A glutamate ends the chain of the UPF0235 protein E7028_03600 from Planctomycetia, placing negative charge at the edge of the site addressed here by an antibody Fv. All structures and outcomes come from computation, so every shift in binding is a prediction rather than a measurement.

Target sequence: MALEKSGNGVILPVKGAPGSKKNEVRDATDGMLKVCCTQIPEKGKANKAILEVLAKSLGLKRSQISLLSGETDSRKKFLVENISVEELQRKIESALE

Starting antibody: VH: QVQLVQSGAEVKKPGSSVKVSCKASGGKVSKYTISWVRQAPGQGLEWMGWIKPSRDKINYAQKFQGRVIITADESSNTAYMELNSLKSEDTAVYYCAKLKVWLDIRRGFSLLISLDIWGQGTMVTVSS VL: DIVLTQTPLSLPVSLGDQASISCRSSQSLVDSNGVTHLHWYLQKPGQSPKLLIYKASTRFSGVPDRFSGSGSGTDFTLKISRVEAEDLGVYFCSQNLNYTPFTFGAGTKLELK

Here is the predicted structure of the unmutated complex.
């Protein structure tokens, strides 16, 4: 499954696209959610901007999202705490509509 | 739940243009992808194009490329479809409709899309 | 573009009949993950179209269980187990396998004999 449970949360695979025209959740390809941010690709700043886009676009608290892997890779995994797979799936669907 | 309310019926002369509005309520037009679909009397459905305002992304069906302009105005919460150089063949009911997305995650990410909320339709009559 | 061919174009019925409507696609509508991108709409007289079935066989919210969709690859069927007056109208299949363009079948008019 593309969304894996982890404790009381879910691991969300993300393809980061810094230096984009807009901050947005764009699509889902290759088993990853594509997340664009306007922040240019500077490691720590881009990851923080991507996290902000996720929080805003999916209606999540920043505190429930943390980077698990892919700090220097466009292919990243985020932990989203205190959410079911079904609820996260619905938030992603809403963001892509 | 979002609702889409369209402007009223229009009667136009050949060679003129029409601009149909689609106002969202219960949601923000900037949040959604809005499609335009038309239906000539007694005929089937024909997709014209769509806009995703949050991405500044517009796609037109090839048949209408060059004649149709699809826009959105976030301040009025309204999407628009303008069709130029009208002919009698453009007589139709014009619908706006909201994209619905399902994410199928059983084997990977698969995006399923359809049109779940439709406006009431706008009859445009082009009389020669 | 992917062409959808519906048969029949007109389907006269009596209330209580079973109805069966076919949609054939010029290409497989199955994506690389095995998900089918075929949907059905109903347009009742004087109304806008409404989503009825998505993913070939999944009923949309509020759709009665007398409606069922089936099929795979290129051949799809919509069945109504017992036609009611409110089921009369035009049925369209649609696809969006490649996201855009949306294409629709020509429609099947379900009407009283």
């Amino acid at each position: 499954m593309a969304l894996e449970k982890s404790g009381n949360g879910v691991i969300l695979p993300v393809k980061g696209a810094p230096g984009s025209k807009k901050n947005e959740v764009r699509d889902a390809t290759d088993g990853m959610l594509k997340v664009c941010c306007t922040q240019i690709p500077e490691k720590g700043k881009a990851n923080k901007a991507i996290l902000e886009v996720l929080a805003k676009s999916l209606g999540l608290k920043r505190s429930q999202i943390s980077l698990l892997s892919g700090e220097t890779d466009s292919r990243k995994k985020f932990l989203v705490e205190n959410i079911s797979v079904e609820e996260l799936q619905r938030k992603i669907e809403s963001a892509l509509e | 739940q979002v609702q889409l309310v369209q402007s009223g019926a229009e009667v136009k002369k050949p060679g003129s243009s029409v601009k149909v509005s689609c106002k969202a309520s219960g949601g923000k037009v900037s949040k959604y992808t809005i499609s335009w679909v038309r239906q000539a009397p007694g005929q089937g459905l024909e997709w014209m194009g769509w806009i995703k305002p949050s991405r500044d992304k517009i796609n037109y069906a090839q048949k209408f490329q060059g004649r149709v302009i699809i826009t959105a105005d976030e301040s009025s919460n309204t999407a628009y479809m303008e069709l130029n150089s009208l002919k009698s063949e453009d007589t139709a009911v014009y619908y706006c409709a909201k994209l619905k997305v399902w994410l199928d995650i059983r084997r990977g990410f698969s995006l399923l899309i359809s049109l779940d909320i439709w406006g009431q339709g706008t009859m445009v009559t082009v009389s020669s | 573009d992917i062409v959808l061919t519906q048969t029949p174009l007109s389907l006269p019925v009596s209330l209580g009949d079973q109805a069966s409507i076919s949609c054939r696609s010029s290409q497989s509508l199955v994506d690389s993950n095995g998900v089918t991108h075929l949907h059905w709409y109903l347009q009742k007289p004087g109304q806008s179209p409404k989503l009825l079935i998505y993913k070939a066989s999944t009923r949309f919210s509020g759709v009665p269980d007398r409606f069922s969709g089936s099929g795979s690859g290129t051949d799809f069927t919509l069945k109504i187990s017992r036609v009611e007056a409110e089921d009369l109208g035009v049925y369209f299949c649609s696809q969006n396998l490649n996201y855009t363009p949306f294409t629709f079948g020509a429609g099947t008019k379900l009407e009283l004999k």

H: and L: mark the antibody's heavy and light chains, each numbered sequentially, and residues without a prefix belong to the target. At the start, H:K98 and H:K100 form salt bridges with that terminal glutamate, E97. Their loop, CDR-H3, also lies against the target's final helix and reaches toward its N-terminus, while CDR-H2 meets K22 and E24.

## Trial 1: H:K100 and H:F109

What do H:K100R and H:F109I do to the starting design? In CDR-H3, the lysine pairs with E97, and the phenylalanine covers a largely nonpolar patch of A2, L3, P13, A28, G31, M32 and L33.

The pair ranks far better and becomes the current lead. Arginine keeps the salt bridge. Isoleucine covers less, resting on P13 and M32, but its backbone now hydrogen-bonds to that of G31. A smaller side chain may let the loop settle closer, though this trial cannot divide the credit.

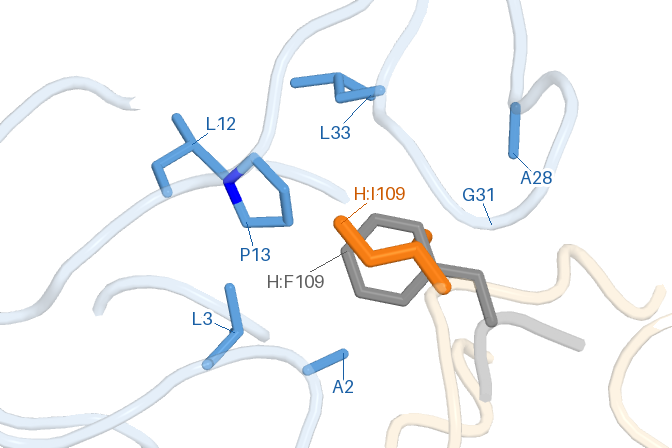
H:F109I beside target L3, P13, G31 and L33, with the old side chain gray, the new one orange and target residues blue. In every panel, a dashed line is a polar contact in that particular model; the text follows the consensus of the predictions, so the two can differ.

## Trial 2: H:T33 and H:V101

How does the design respond to H:T33R and H:V101E? The CDR-H1 threonine only grazes E97, while the valine sits against E93, L96 and E97 and makes a backbone hydrogen bond to E97.

The predicted effect is strongly negative, and no reliable pose emerges. A glutamate between two acidic residues would plausibly be repelled, and arginine may crowd the target's tail.

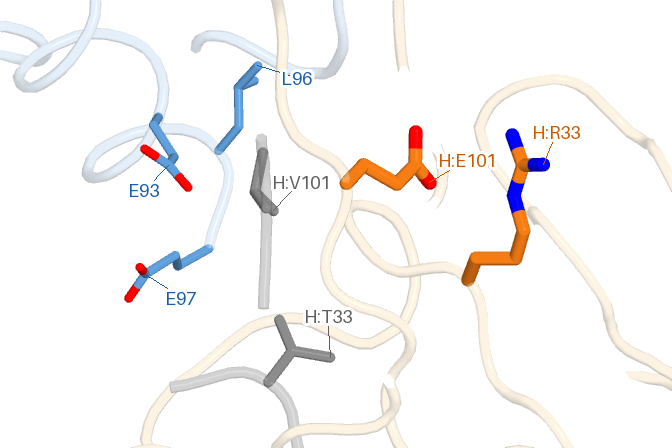
H:V101E and H:T33R near E93, L96 and E97.

## Trial 3: H:I109 and H:I113

What follows from H:I109F with H:I113T? H:I109 contacts P13 and M32 and bonds to the G31 backbone, whereas H:I113 has no lasting target contact.

This variant comes out far behind in the prediction. The ring spreads over the patch again but loses the G31 bond. The threonine stays clear of the target, so any cost from it would probably arise within the antibody.

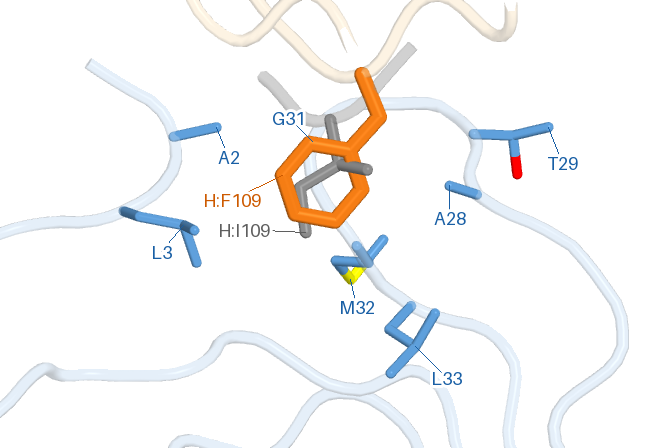
H:I109F among A2, L3, A28, G31, M32 and L33.

## Trial 4: H:G108 and L:N33

What happens with H:G108N and L:N33Y? The glycine brushes A2 and G31, and the asparagine, in CDR-L1, brushes G31.

The result ranks much worse. Yet the new asparagine bonds to the M1 backbone, and the tyrosine lies on D30 and G31, bonding to their backbones. These gains do not explain the drop; perhaps the loop needs glycine's flexibility.

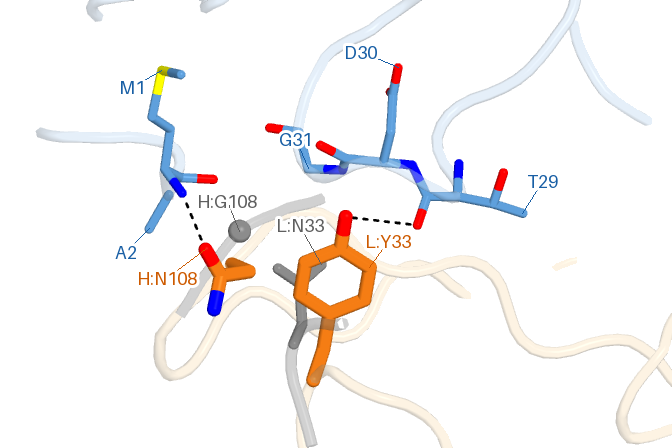
H:G108N and L:N33Y near M1, A2, D30 and G31.

## Trial 5: H:R100 and H:V101

How do H:R100N and H:V101K fare? The arginine pairs with E97, and the valine lies against E93, L96 and E97.

Together they are predicted to be very harmful, leaving the antibody's placement uncertain. Asparagine cannot form the salt bridge, and a charge next door may be a poor replacement for valine's nonpolar contact with L96.

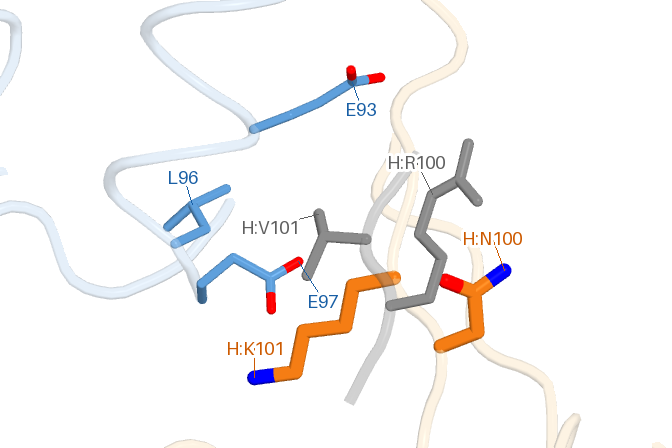
H:V101K and H:R100N beside E93, L96 and E97.

## Trial 6: H:W102 and H:R106

What comes of H:W102F and H:R106I? These CDR-H3 residues make only glancing contact, with E93 and M1 respectively.

The pair ranks better and is carried forward. Phenylalanine remains peripheral, but H:I106 forms a backbone hydrogen bond with M1, and H:T33 gains one with E97. Isoleucine favors an extended backbone, which may help the loop align with the target's N-terminus.

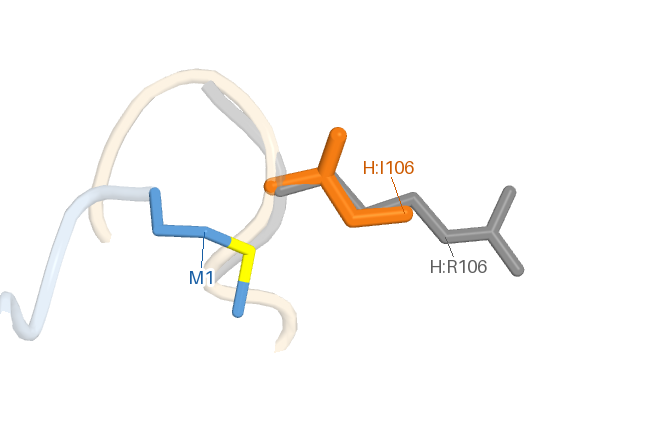
H:R106I next to M1.

## Trial 7: H:R100 and H:F102

What is the effect of H:R100K and H:F102W? The arginine holds E97, and the phenylalanine just reaches E93.

The ranking is essentially unchanged, so the current lead stays. Lysine keeps the salt bridge and tryptophan stays marginal, although H:T33 loses its backbone-to-backbone bond. Unless these reversions cancel each other, the earlier gains probably owe more to H:I109 and H:I106.

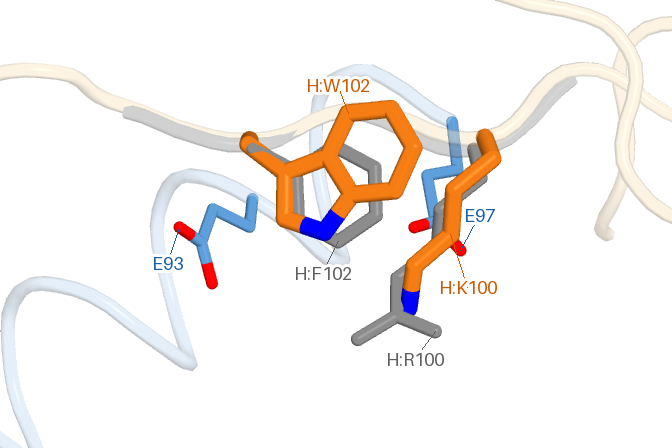
H:R100K and H:F102W near E93 and E97.

## Trial 8: H:I105 and L:N33

Where do H:I105G and L:N33E leave the design? The isoleucine nestles against M1 and L3 and shares a backbone hydrogen bond with A2; the asparagine skims G31.

They come out behind in the prediction. Glycine gives up both the packing and the bond, likely loosening the hold on the N-terminus. The glutamate bonds to the G31 backbone, but also brings negative charge near D30.

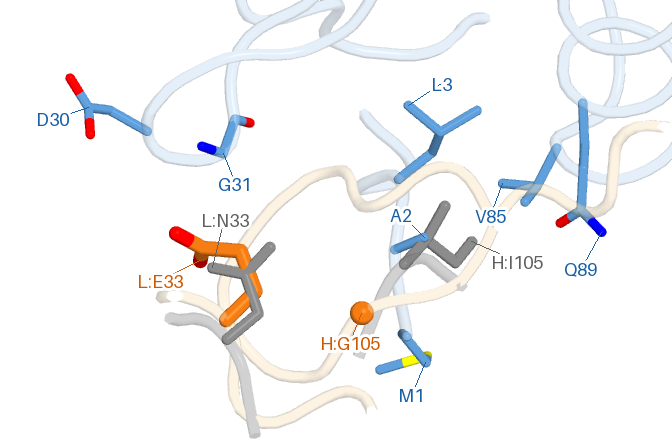
H:I105G and L:N33E with M1, A2, L3, D30 and G31.

## Trial 9: H:V101 and H:I109

What about H:V101I together with H:I109F? The valine contacts E93, L96 and E97. H:I109 now rests on P13, A28, G31 and L33, still bonded to the G31 backbone.

The predicted effect is large and negative. H:I101 keeps L96 and E97 but loses E93, and phenylalanine again forfeits the G31 bond. Both positions may have little room for extra bulk.

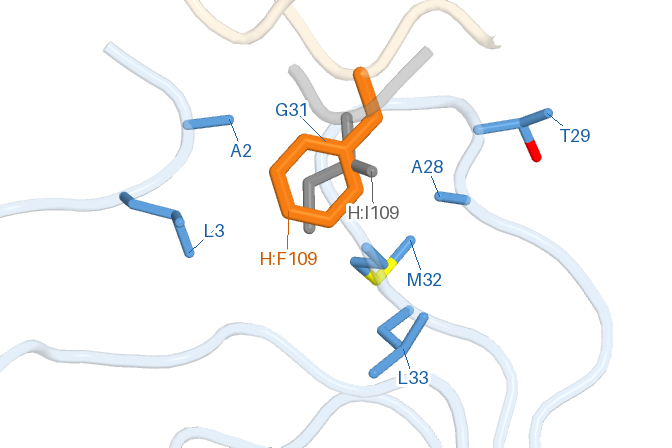
H:I109F against A2, L3, A28, G31, M32 and L33.

## Trial 10: H:T33 and H:K98

How do H:T33K and H:K98N affect the complex? The threonine hydrogen-bonds to the backbone of E97, and the lysine forms a salt bridge with the same residue.

The variant ranks far worse, with no dependable binding geometry. Moving the positive charge to CDR-H1 may dismantle a closely fitted cradle for the target's terminus.

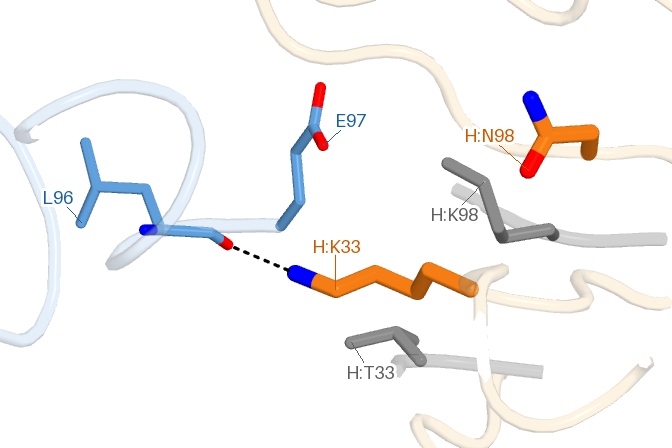
H:T33K and H:K98N near L96 and E97.

## Trial 11: H:R55 and H:L99

What do H:R55Y and H:L99Q bring? The CDR-H2 arginine forms a salt bridge with E24 and a backbone bond to K22, while the leucine leans on E97.

The combination is predicted to be highly harmful. Tyrosine retains the K22 bond and lies on E24 but cannot match its charge, and glutamine hardly reaches E97. Either loss could account for the fall.

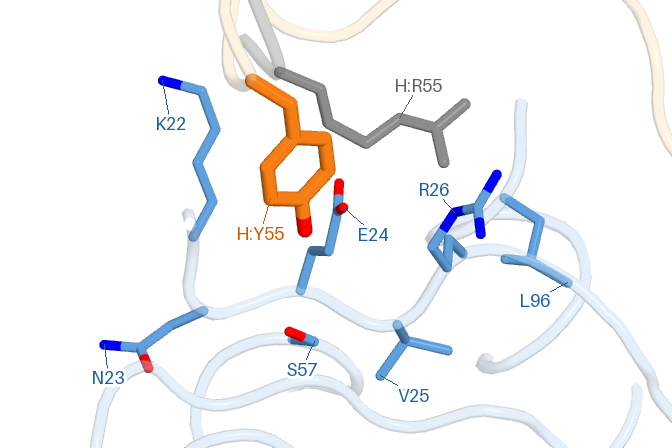
H:R55Y beside K22, E24, V25 and R26.

## Trial 12: H:D56 and H:K57

What results from H:D56E and H:K57N in CDR-H2? The aspartate scarcely meets K22. The lysine pairs with E24 but also sits close to the positive R26.

These changes are predicted to be harmless but no advance, and are not kept. Glutamate stays marginal and asparagine leaves the interface. Losing an attraction and a repulsion together may roughly balance.

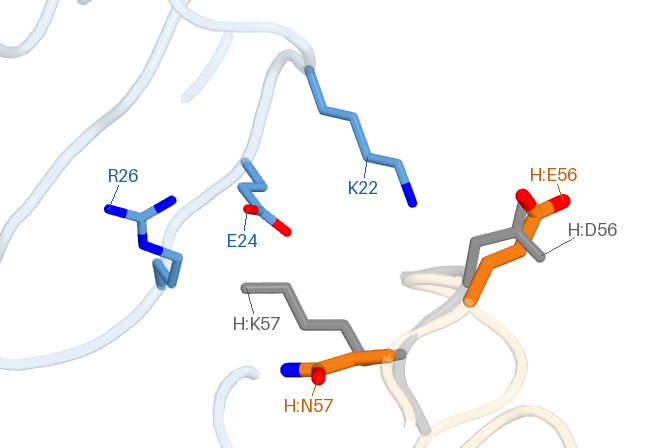
H:K57N and H:D56E near K22, E24 and R26.

## Trial 13: H:F102 and H:I109

How does H:F102W combine with H:I109F? H:F102 grazes E93, while H:I109 fits the nonpolar patch and bonds to G31.

This design ranks worse. Tryptophan still only grazes E93, and H:F109 covers more surface without the G31 bond. Since H:F102W was tolerated in trial 7, the ring at H:109 is the likelier cause.

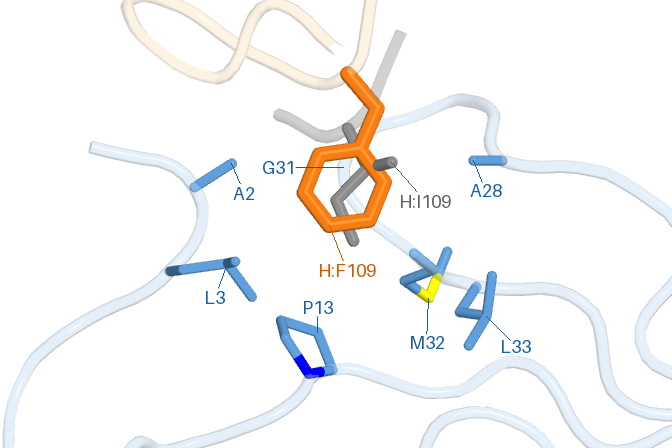
H:I109F with A2, L3, P13, G31 and L33.

## Trial 14: H:I106 and H:I109

What happens when H:I106L accompanies H:I109F? The two isoleucines make backbone hydrogen bonds with M1 and G31 respectively.

The predicted effect is negative. Leucine merely brushes M1 and A2, phenylalanine spreads across the patch, and both bonds disappear. Side chains that branch close to the backbone may hold this stretch in a more suitable shape.

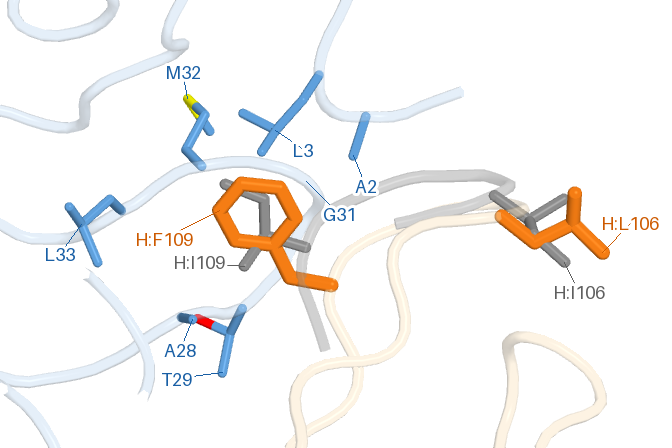
H:I109F and H:I106L near A2, L3, G31, M32 and L33.

## Trial 15: H:D56 and H:R100

How does the design take H:D56F and H:R100L? The aspartate lies at the fringe of K22, and the arginine pairs with E97.

It falls far behind in the prediction, and the modelled pose cannot be trusted. As in trial 5, removing the charge at H:100 is a likely reason, though the new phenylalanine may contribute.

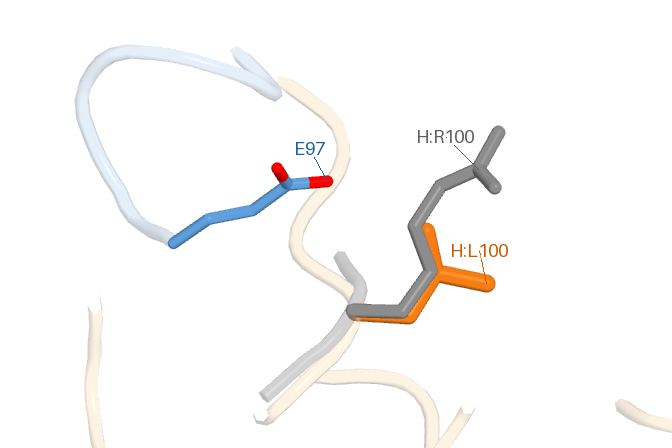
H:R100L beside E97, with the variant laid onto the earlier design's pose.

## Trial 16: H:T33 and H:L103

What do H:T33A and H:L103V do? The threonine bonds to the E97 backbone. The leucine lies along Q89, I92 and E93 on the helix, with backbone hydrogen bonds to Q89 and E93.

The pair ranks much worse, and the pose shifts. Alanine lets go of E97, and valine keeps I92 and E93 but loses Q89. Shortening both side chains probably weakens the anchoring along the helix and its tail.

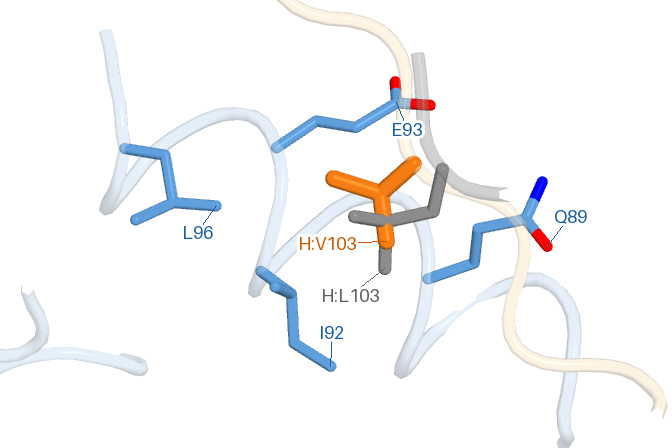
H:L103V against Q89, I92, E93 and L96.

## Trial 17: H:R55 and H:I105

What follows from H:R55K and H:I105V? The arginine engages E24 and K22, and the isoleucine contacts M1 and L3 while bonding to A2.

The predicted effect is about neutral, and the current lead stands. Lysine preserves the E24 salt bridge and K22 bond, adding a bond to the V25 backbone. Valine loses M1 but keeps L3 and A2. Positive charge and a branched nonpolar side chain, respectively, seem to be enough.

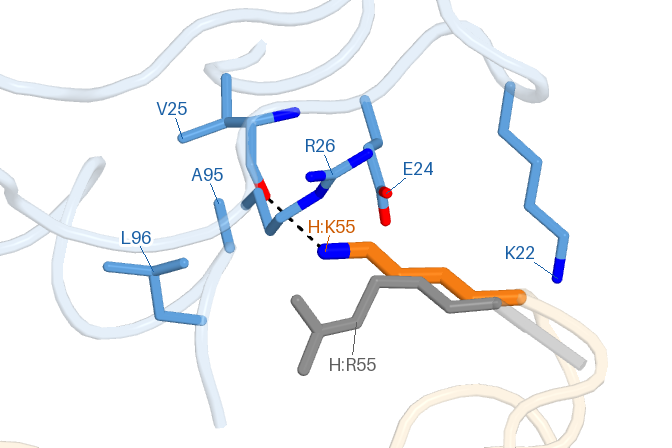
H:R55K near K22, E24, V25 and R26.

## Trial 18: H:Y32 and L:N33

How do H:Y32T and L:N33L fare? The CDR-H1 tyrosine makes slight contact with E97, as does the asparagine with G31.

They come out ahead in the prediction and are kept. Both new residues remain peripheral, while H:K57 loses its pairing with E24 and its proximity to R26. The contacts offer no clear explanation for the gain.

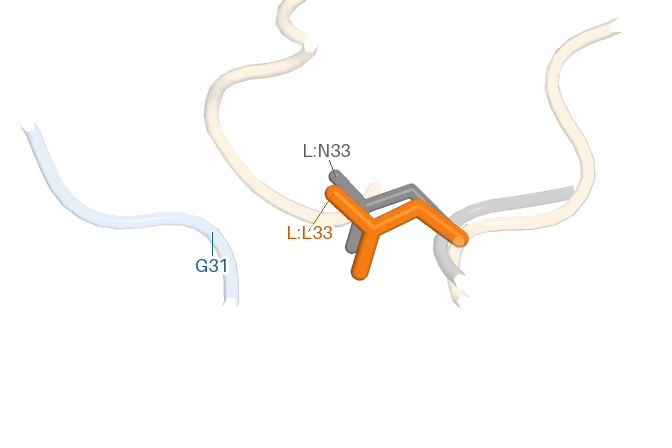
L:N33L beside G31.

## The resulting design

The best design overall comes from trial 18 and carries H:Y32T, H:K100R, H:W102F, H:R106I, H:F109I and L:N33L. It ranks far better than the start, with a confidently predicted interface.

Final antibody: VH: QVQLVQSGAEVKKPGSSVKVSCKASGGKVSKTTISWVRQAPGQGLEWMGWIKPSRDKINYAQKFQGRVIITADESSNTAYMELNSLKSEDTAVYYCAKLRVFLDIIRGISLLISLDIWGQGTMVTVSS VL: DIVLTQTPLSLPVSLGDQASISCRSSQSLVDSLGVTHLHWYLQKPGQSPKLLIYKASTRFSGVPDRFSGSGSGTDFTLKISRVEAEDLGVYFCSQNLNYTPFTFGAGTKLELK

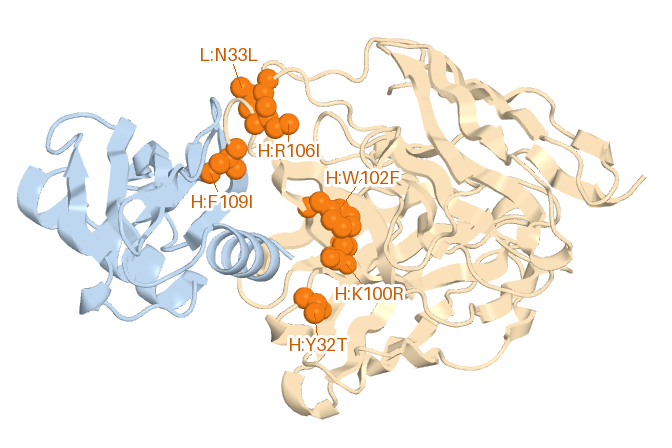
The whole final complex, with the target pale blue, the antibody pale orange and side chains that differ from the start as orange spheres.

## What the target asks of a binder

Because the changes came in pairs, preferences at single positions are inferences. The predictions favor positive charge around E97, from H:K98 and either arginine or lysine at H:100, with threonine at H:33 bonding to the target's backbone. E24 likewise suits arginine or lysine at H:55.

Along the helix, the favored side chains are nonpolar and closely sized: valine at H:101 and leucine at H:103, with H:L99 and H:L111 also packing near its end. At the N-terminus and the G31 patch, the predictions favor isoleucine or valine at H:105 and isoleucine at H:106 and H:109, which combine packing with backbone hydrogen bonds. H:56, H:57 and H:102 appear to allow some variation.

The predictions argue against phenylalanine at H:109, charge at H:101, long basic residues at H:33, glycine at H:105, and uncharged replacements at H:55, H:98 or H:100. In these models, keeping the salt bridges and the CDR-H3 backbone bonds appears to matter more than covering extra surface.